# Side-chain changes in a minibinder against a Desulfarculaceae glyoxalase

A methionine stands at the start of a strand in the target, a glyoxalase from Desulfarculaceae, just after a loop that mixes hydrophobic and acidic side chains. The sequence used may represent a single domain of the protein.

Target sequence: MELKLDHVHLRCQDLEAAVSYYQKMLGGEVVARIEARGMPLVRMKVGDVFLAFSPQRDDEPEPQSGLHWGTYELGFWVDDVQRAYEELKAKGAEFVIEPMELRPGVWAAFFLAPDGVKIEILHRD

Starting minibinder, 68 residues: GFPKFRRLLEVIFGDSRRADEALRRILSAPDPDAEMRAIAREHFPGDDRAAEQFFQQMRRRFREAAAQ

Co-folded model of the target and the binder:
């Protein structure tokens, strides 16, 4: 069996705010806007992966920030964590952990995106 | 105030109540640095290098919040 990650689906309290955030912060490119079951769905390319965005229904629980069981974060490899940090910070990204060397040759930083999503930028030598 | 620093603690603990408790302990402690270092060590158990780096970042952000 060969597998490839196609996408990650994000549920959004404010669909257009989340879409705009990922376009601004990560250079996301909207590749489709469709309607599924009467609800909008946005598909975006971010580097080599797709993100799907759909609005939270009124009867769904509110997202929790921080640690909860399941998907903890989205990690993106970058060429230079310090440079990416400076660019993202200048764009208004809210960093929780600024660049640090987790292990020799492994650099990371973490910022908070809409709807409680934590984003890691990392580089491994 | 401390709203940005409290938000940092909230993301660290994943729990608003624990973040409030941690902030109260830091603000009331005779040595706030000792409290923040303990938090960093709990987050990076057994990894003194990462814990120290995280403590230094946390202390800087606390001091910036206290100065405003």

Every structure and outcome described here is a computational prediction, and none is a measurement. Each variant is made from the current lead and compared with it, beginning with the starting design, which has no reliably predicted position on the target.

## Binder helices and the loop before helix 4

The first variant changes Leu8 to Phe in helix 1, Met36 to Ser in helix 3 and Arg61 to Lys in helix 4, and is computed to be neutral. Neither design can be placed on the target with confidence, so there are no contacts to compare. The starting design remains the current lead.

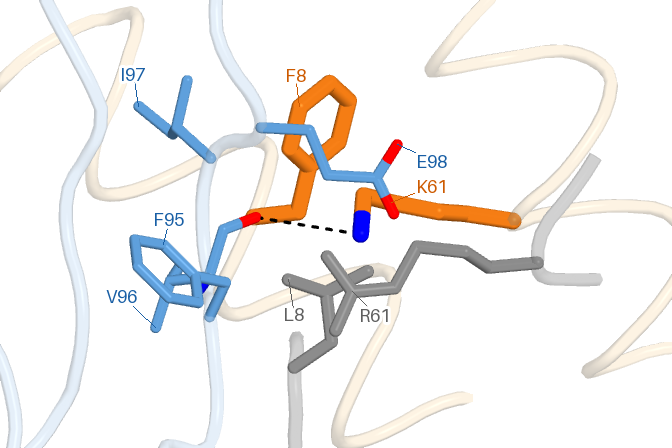
Binder changes Arg61 to Lys and Leu8 to Phe near target Phe95 through Glu98, with old side chains gray, new ones orange and target residues blue. These views use one predicted model apiece and draw its polar contacts as dashes; the text counts only contacts that most of the models share.

Pairing Gln53 to Ser with Arg61 to Lys, both in helix 4, leaves the prediction about the same. The binder's placement is still uncertain, and the pair is set aside.

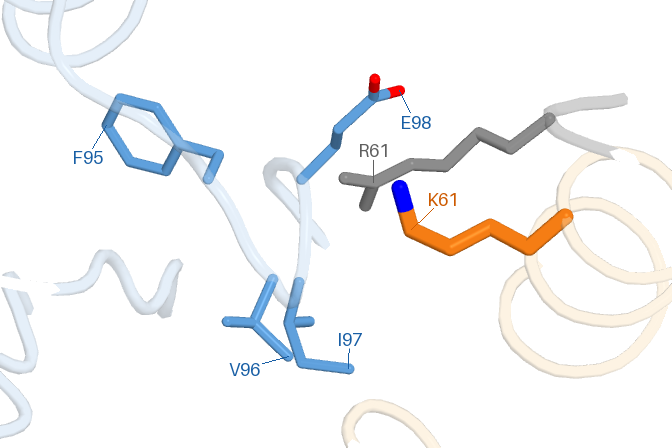
Binder Arg61 to Lys, with target Phe95, Val96, Ile97 and Glu98.

Arg7 to His in helix 1, together with Arg61 to Val, is computed to be unfavorable and is dropped. Both changes remove positive charge, but without a dependable complex the contacts cannot explain the decline.

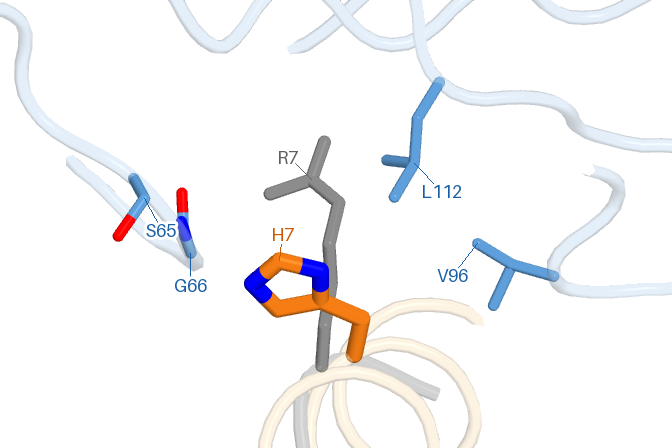
Binder Arg7 to His near target Ser65, Gly66, Val96 and Leu112, with the old binder laid onto the new pose.

With Leu27 to Lys in helix 2 and Asp47 to Asn in the loop before helix 4, the modelled interface improves. The binder now takes a defined position, with its Asn47 hydrogen-bonded to the backbone of target Leu102, while its Lys27 makes no consistent contact. An amide can donate a hydrogen bond where a carboxylate cannot, which may explain the gain, although neither change is tested alone. This variant becomes the current lead.

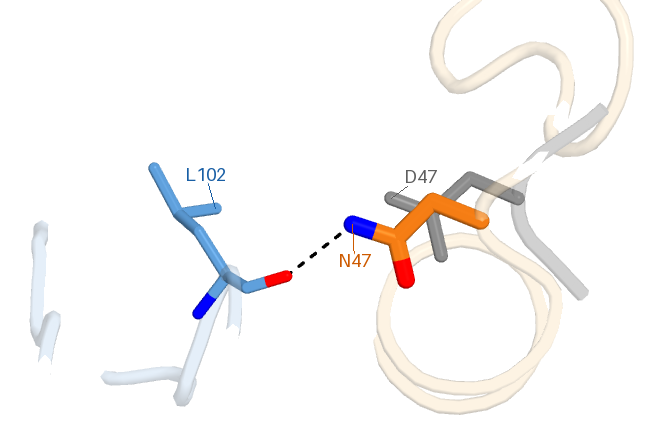
Binder Asp47 to Asn beside target Leu102.

## The target loop around Val96 and Ile97

Changing binder Val11 to Met in helix 1 is computed to be favorable. Valine rests against target Val96 alone, whereas methionine also reaches Glu94 and Leu112, and binder Phe44 gains contact with target Ile97. The longer, flexible side chain probably covers more of this largely hydrophobic patch. Met11 is carried forward.

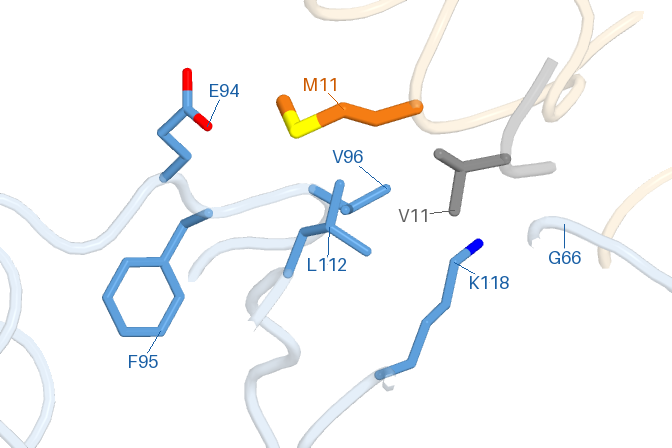
Binder Val11 to Met among target Glu94, Phe95, Val96, Leu112 and Lys118.

The next variant combines Phe13 to Glu in helix 1 with Arg60 to Thr in helix 4, and the modelled interface deteriorates. Binder residue 13 only grazes target Gly66 in either form. Threonine, however, gives up the salt bridge from binder Arg60 to target Glu98, and binder Arg61 loses its hydrogen bond to the target Val96 backbone. These polar losses are the likelier cause, and neither change is kept.

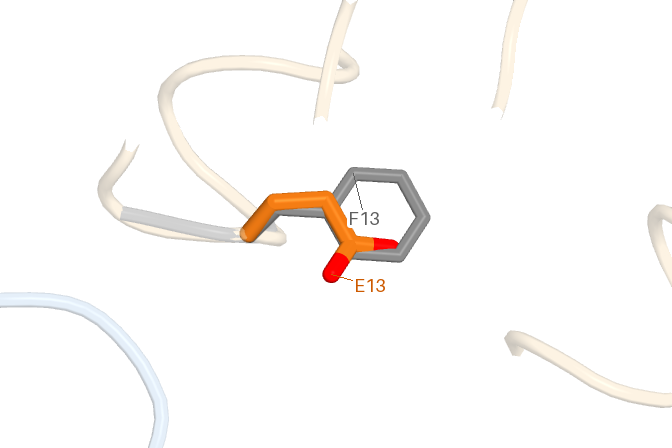
Binder Phe13 to Glu, with no target residue close enough to be drawn.

Met11 to Leu, Gln53 to Arg and Arg60 to Val are together computed to be strongly unfavorable. In the current lead, binder Met11 covers the patch around target Val96, binder Gln53 lies against target Met100 and hydrogen-bonds to the Glu101 backbone, and binder Arg60 pairs with target Glu98. With all three replaced, the binder can no longer be positioned reliably. The damage cannot be assigned to one change, and the variant is discarded.

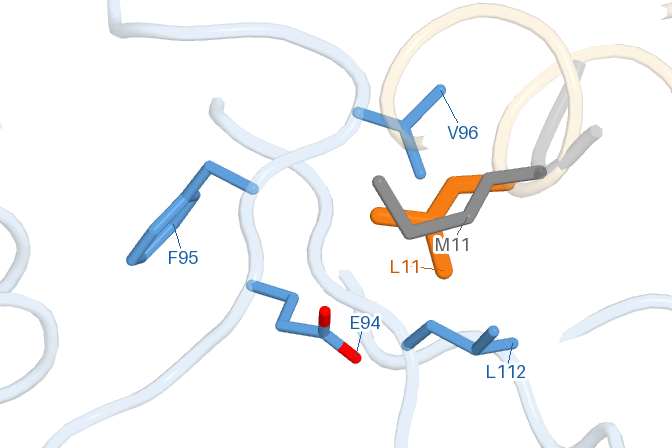
Binder Met11 to Leu near target Glu94, Phe95, Val96 and Leu112, with the variant laid onto the earlier design's pose.

When His43 to Phe in helix 3 accompanies Arg61 to Val, the modelled interface deteriorates sharply. Binder His43 only brushes target Tyr72 and Ile97, while phenylalanine sits against Leu67, Ile97 and Lys118, and binder Glu42 also gains contact with target Leu67. Valine, though, loses the hydrogen bonds that binder Arg61 makes to the backbone of target Phe95 and Val96. The added packing may fail to offset those bonds, or the ring may itself fit poorly. The current lead stands.

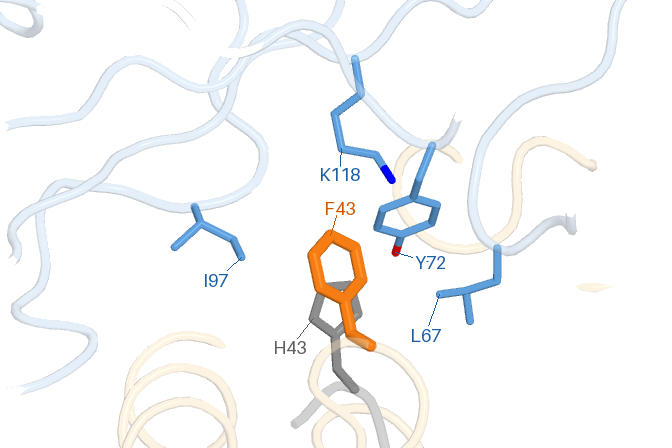
Binder His43 to Phe, with target Leu67, Tyr72, Ile97 and Lys118.

Arg7 to Leu, made with Asp15 to Ser in the loop after helix 1, is computed to be favorable. Binder residue 7 trades a salt bridge with target Glu94 for nonpolar contact with Val96 and Leu112, and binder residue 15 comes just within reach of target Leu67. The binder also shifts: its Leu8 now meets target Ile97, its Glu10 meets target Leu67, and its Met11 leaves target Glu94 and Leu112 for Phe110. Binder Phe44 loses contact with target Ile97. Helix 1 appears better seated on the hydrophobic surface, and both changes enter the current lead.

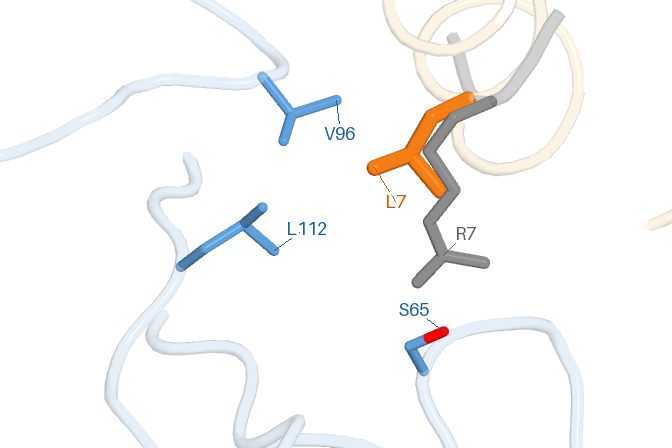
Binder Arg7 to Leu near target Ser65, Val96 and Leu112, with the old binder laid onto the new pose.

## Helix 4 and the target segment from Phe95 to Leu102

Under Ala50 to Glu and Phe54 to Val, both in helix 4, the modelled interface deteriorates greatly. Binder Ala50 skims target Met100, Glu101 and Leu102, and glutamate keeps only the light touch on Leu102. Binder Val54 engages target Met100 more fully than phenylalanine does. Elsewhere, binder Ile12 parts from target Ile97, binder Phe44 parts from target Met100, and binder Asn47 loses its backbone hydrogen bond. A larger, charged residue so near the strand and its Glu101 could push the binder away, but the valine may also contribute. Both changes are dropped.

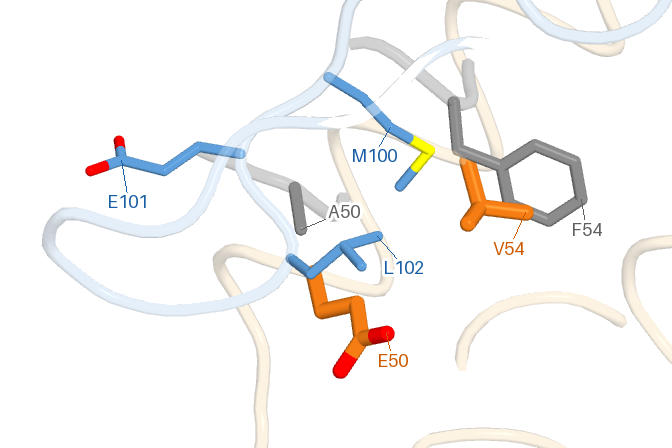
Binder Ala50 to Glu and Phe54 to Val beside target Met100, Glu101 and Leu102.

A variant carrying Leu8 to Phe, Gln53 to Ser and Arg61 to Lys is computed to be favorable and becomes the current lead. Binder Phe8 contacts target Val96 and Ile97, as leucine does. Binder Ser53 stays against target Met100 but lacks glutamine's bond to the Glu101 backbone. Binder Lys61 keeps the backbone bond to target Val96, while losing the bond to Phe95 and the packing against Val96. These contacts do not readily explain the gain, though the ring may cover its patch better. All three changes appear in neutral variants of the starting design, which suggests that their value depends on the rest of the binder.

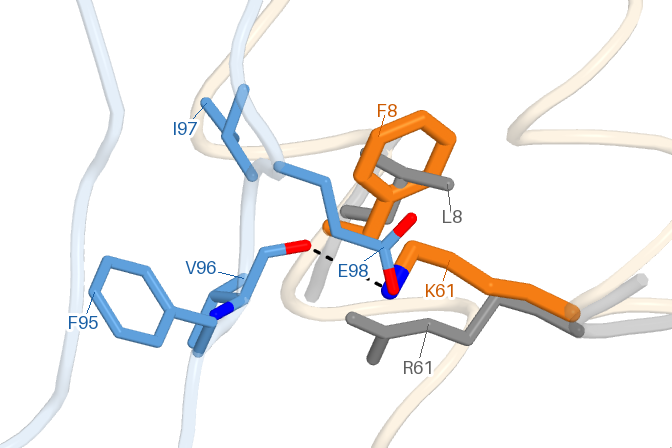
Binder Arg61 to Lys and Leu8 to Phe, with target Phe95, Val96, Ile97 and Glu98.

Phe13 to Leu with Phe54 to Ala leaves the modelled interface about as good as before. Binder residue 13 has no stable contact in either form, and residue 54 remains at the fringe of target Met100. Binder Ile12 gains contact with target Met100, while binder Lys4 loses its salt bridge to target Glu94. Neither ring seems essential, but the current lead is retained.

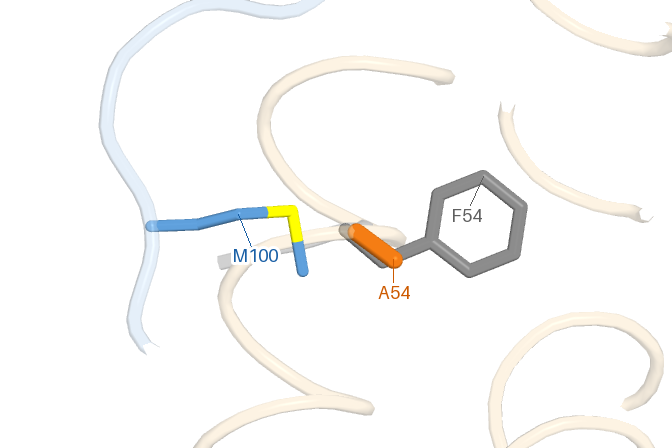
Binder Phe54 to Ala next to target Met100.

## Charged positions on helices 3 and 4

Arg59 to Lys in helix 4 is computed to be neutral and is not adopted. The charge is preserved, and neither side chain engages the target consistently.

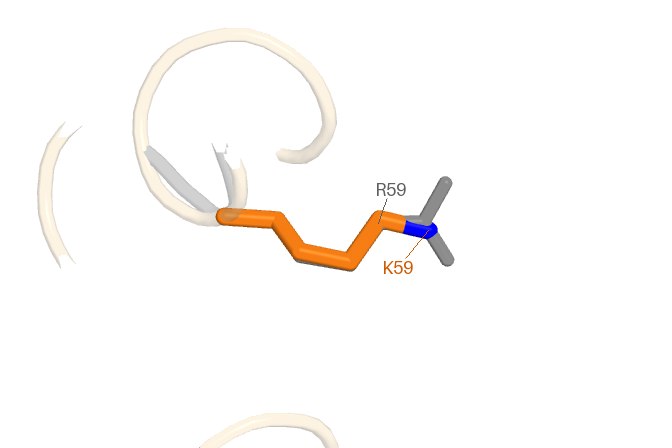
Binder Arg59 to Lys, with no target residue near enough to show.

Arg41 to Glu in helix 3 makes no appreciable difference to the prediction. Even a charge reversal is tolerated here, presumably because neither residue has a lasting partner on the target. The current lead keeps Arg41.

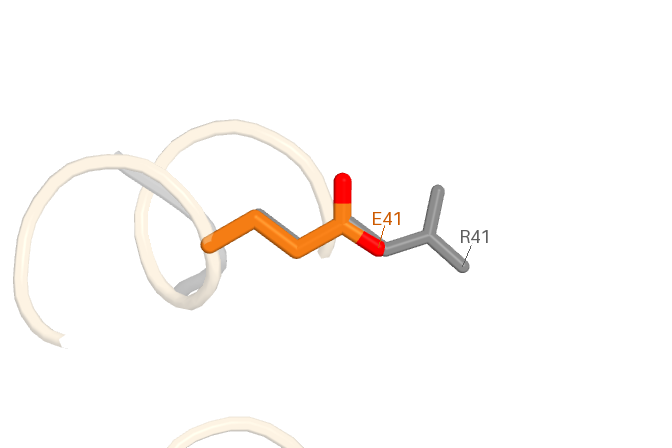
Binder Arg41 to Glu, with no target residue within drawing range.

## The target-facing side of helix 1

On reverting Phe8 to Leu and Met11 to Val, the modelled interface deteriorates. Binder Leu8 makes only glancing contact with target Val96 and Ile97. Binder Val11 retains target Ile97 and Phe110 but falls short of Val96 and Lys118, which methionine reaches. Farther away, binder Asn47 and Lys61 lose their bonds to the target backbone, and binder Arg49 no longer lies against target Glu101. Smaller side chains here seem to loosen the whole interface, and the reversions are discarded.

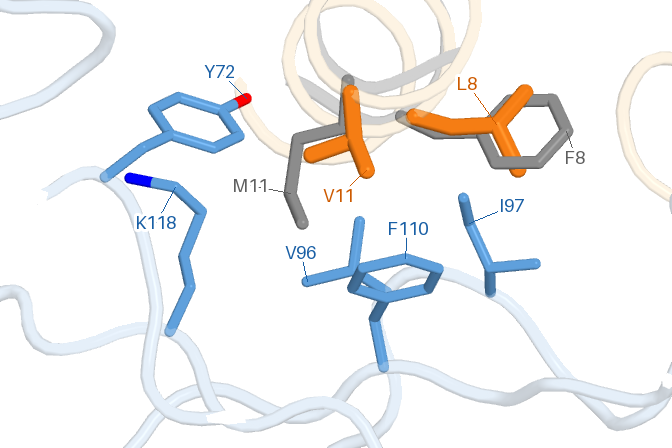
Binder Met11 to Val and Phe8 to Leu among target Tyr72, Val96, Ile97, Phe110 and Lys118.

The change of Ile12 to Leu is computed to be neutral. Both isomers rest against target Ile97, so the position of the branch appears to matter little. Binder Ile12 stays.

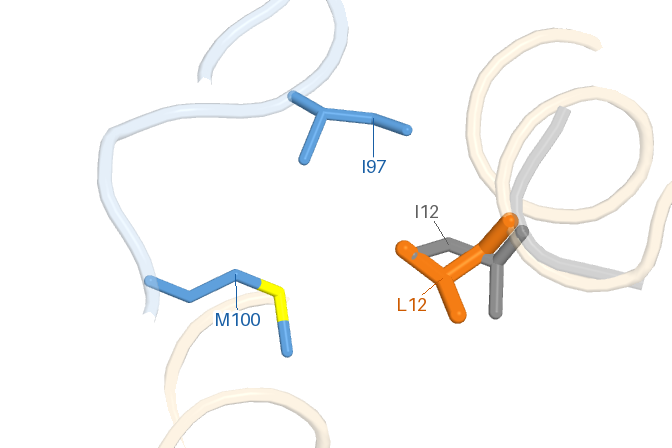
Binder Ile12 to Leu, with target Ile97 and Met100.

Phe8 to Trp is computed to be strongly unfavorable and is rejected. Phenylalanine lies against target Val96 and Ile97, whereas tryptophan leaves the binder without any trustworthy placement. Since both leucine and phenylalanine can be accommodated, the indole ring probably exceeds the available space.

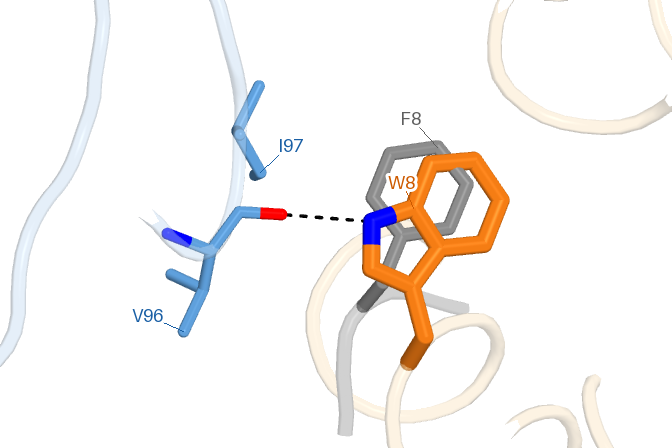
Binder Phe8 to Trp beside target Val96 and Ile97.

## The complete interface

The best design overall is the lead formed by adding Leu8 to Phe, Gln53 to Ser and Arg61 to Lys. It also carries Arg7 to Leu, Val11 to Met, Asp15 to Ser, Leu27 to Lys and Asp47 to Asn. It is computed to be far more favorable than the starting design, and its interface is predicted with confidence.

Final sequence: GFPKFRLFLEMIFGSSRRADEALRRIKSAPDPDAEMRAIAREHFPGNDRAAESFFQQMRRKFREAAAQ

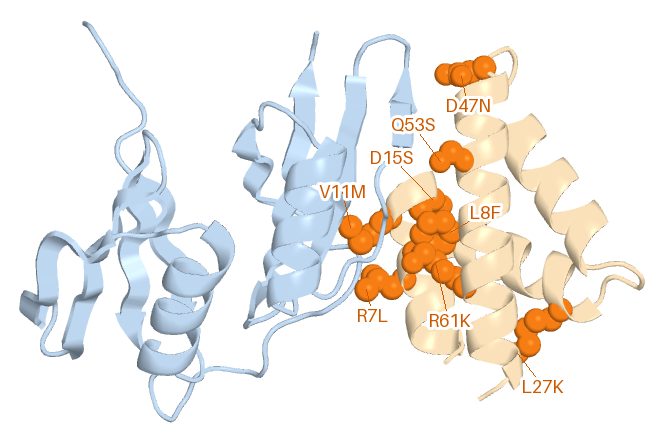
The whole final complex, with the target pale blue, the binder pale orange and the side chains that differ from the start as orange spheres.

The predictions favor a hydrophobic face on helix 1, with binder Leu7, Phe8, Met11 and Ile12 covering target Val96, Ile97, Phe110 and Leu112. Position 11 does better with long, flexible methionine than with valine, position 8 suits phenylalanine, and position 12 accepts isoleucine or leucine. At the edges, binder Lys4 pairs with target Glu94, and binder Glu10 hydrogen-bonds to the target Leu67 backbone.

Along the rest of the site, the predictions favor mostly polar partners, although the evidence comes from combined changes and the final model. Binder Asn47, Gln57 and Lys61 hydrogen-bond to the backbone of target Leu102, Glu98 and Val96, respectively. Binder Arg49 and Arg60 form salt bridges with target Glu101 and Glu98, while binder Phe44 and the small Ser53 lie against target Met100.

The models argue against tryptophan at binder position 8, against short side chains that forfeit the polar contacts at 60 and 61, and against glutamate at 50 combined with valine at 54. The changes tried at binder positions 41 and 59, which lack target partners, offer no predicted gain.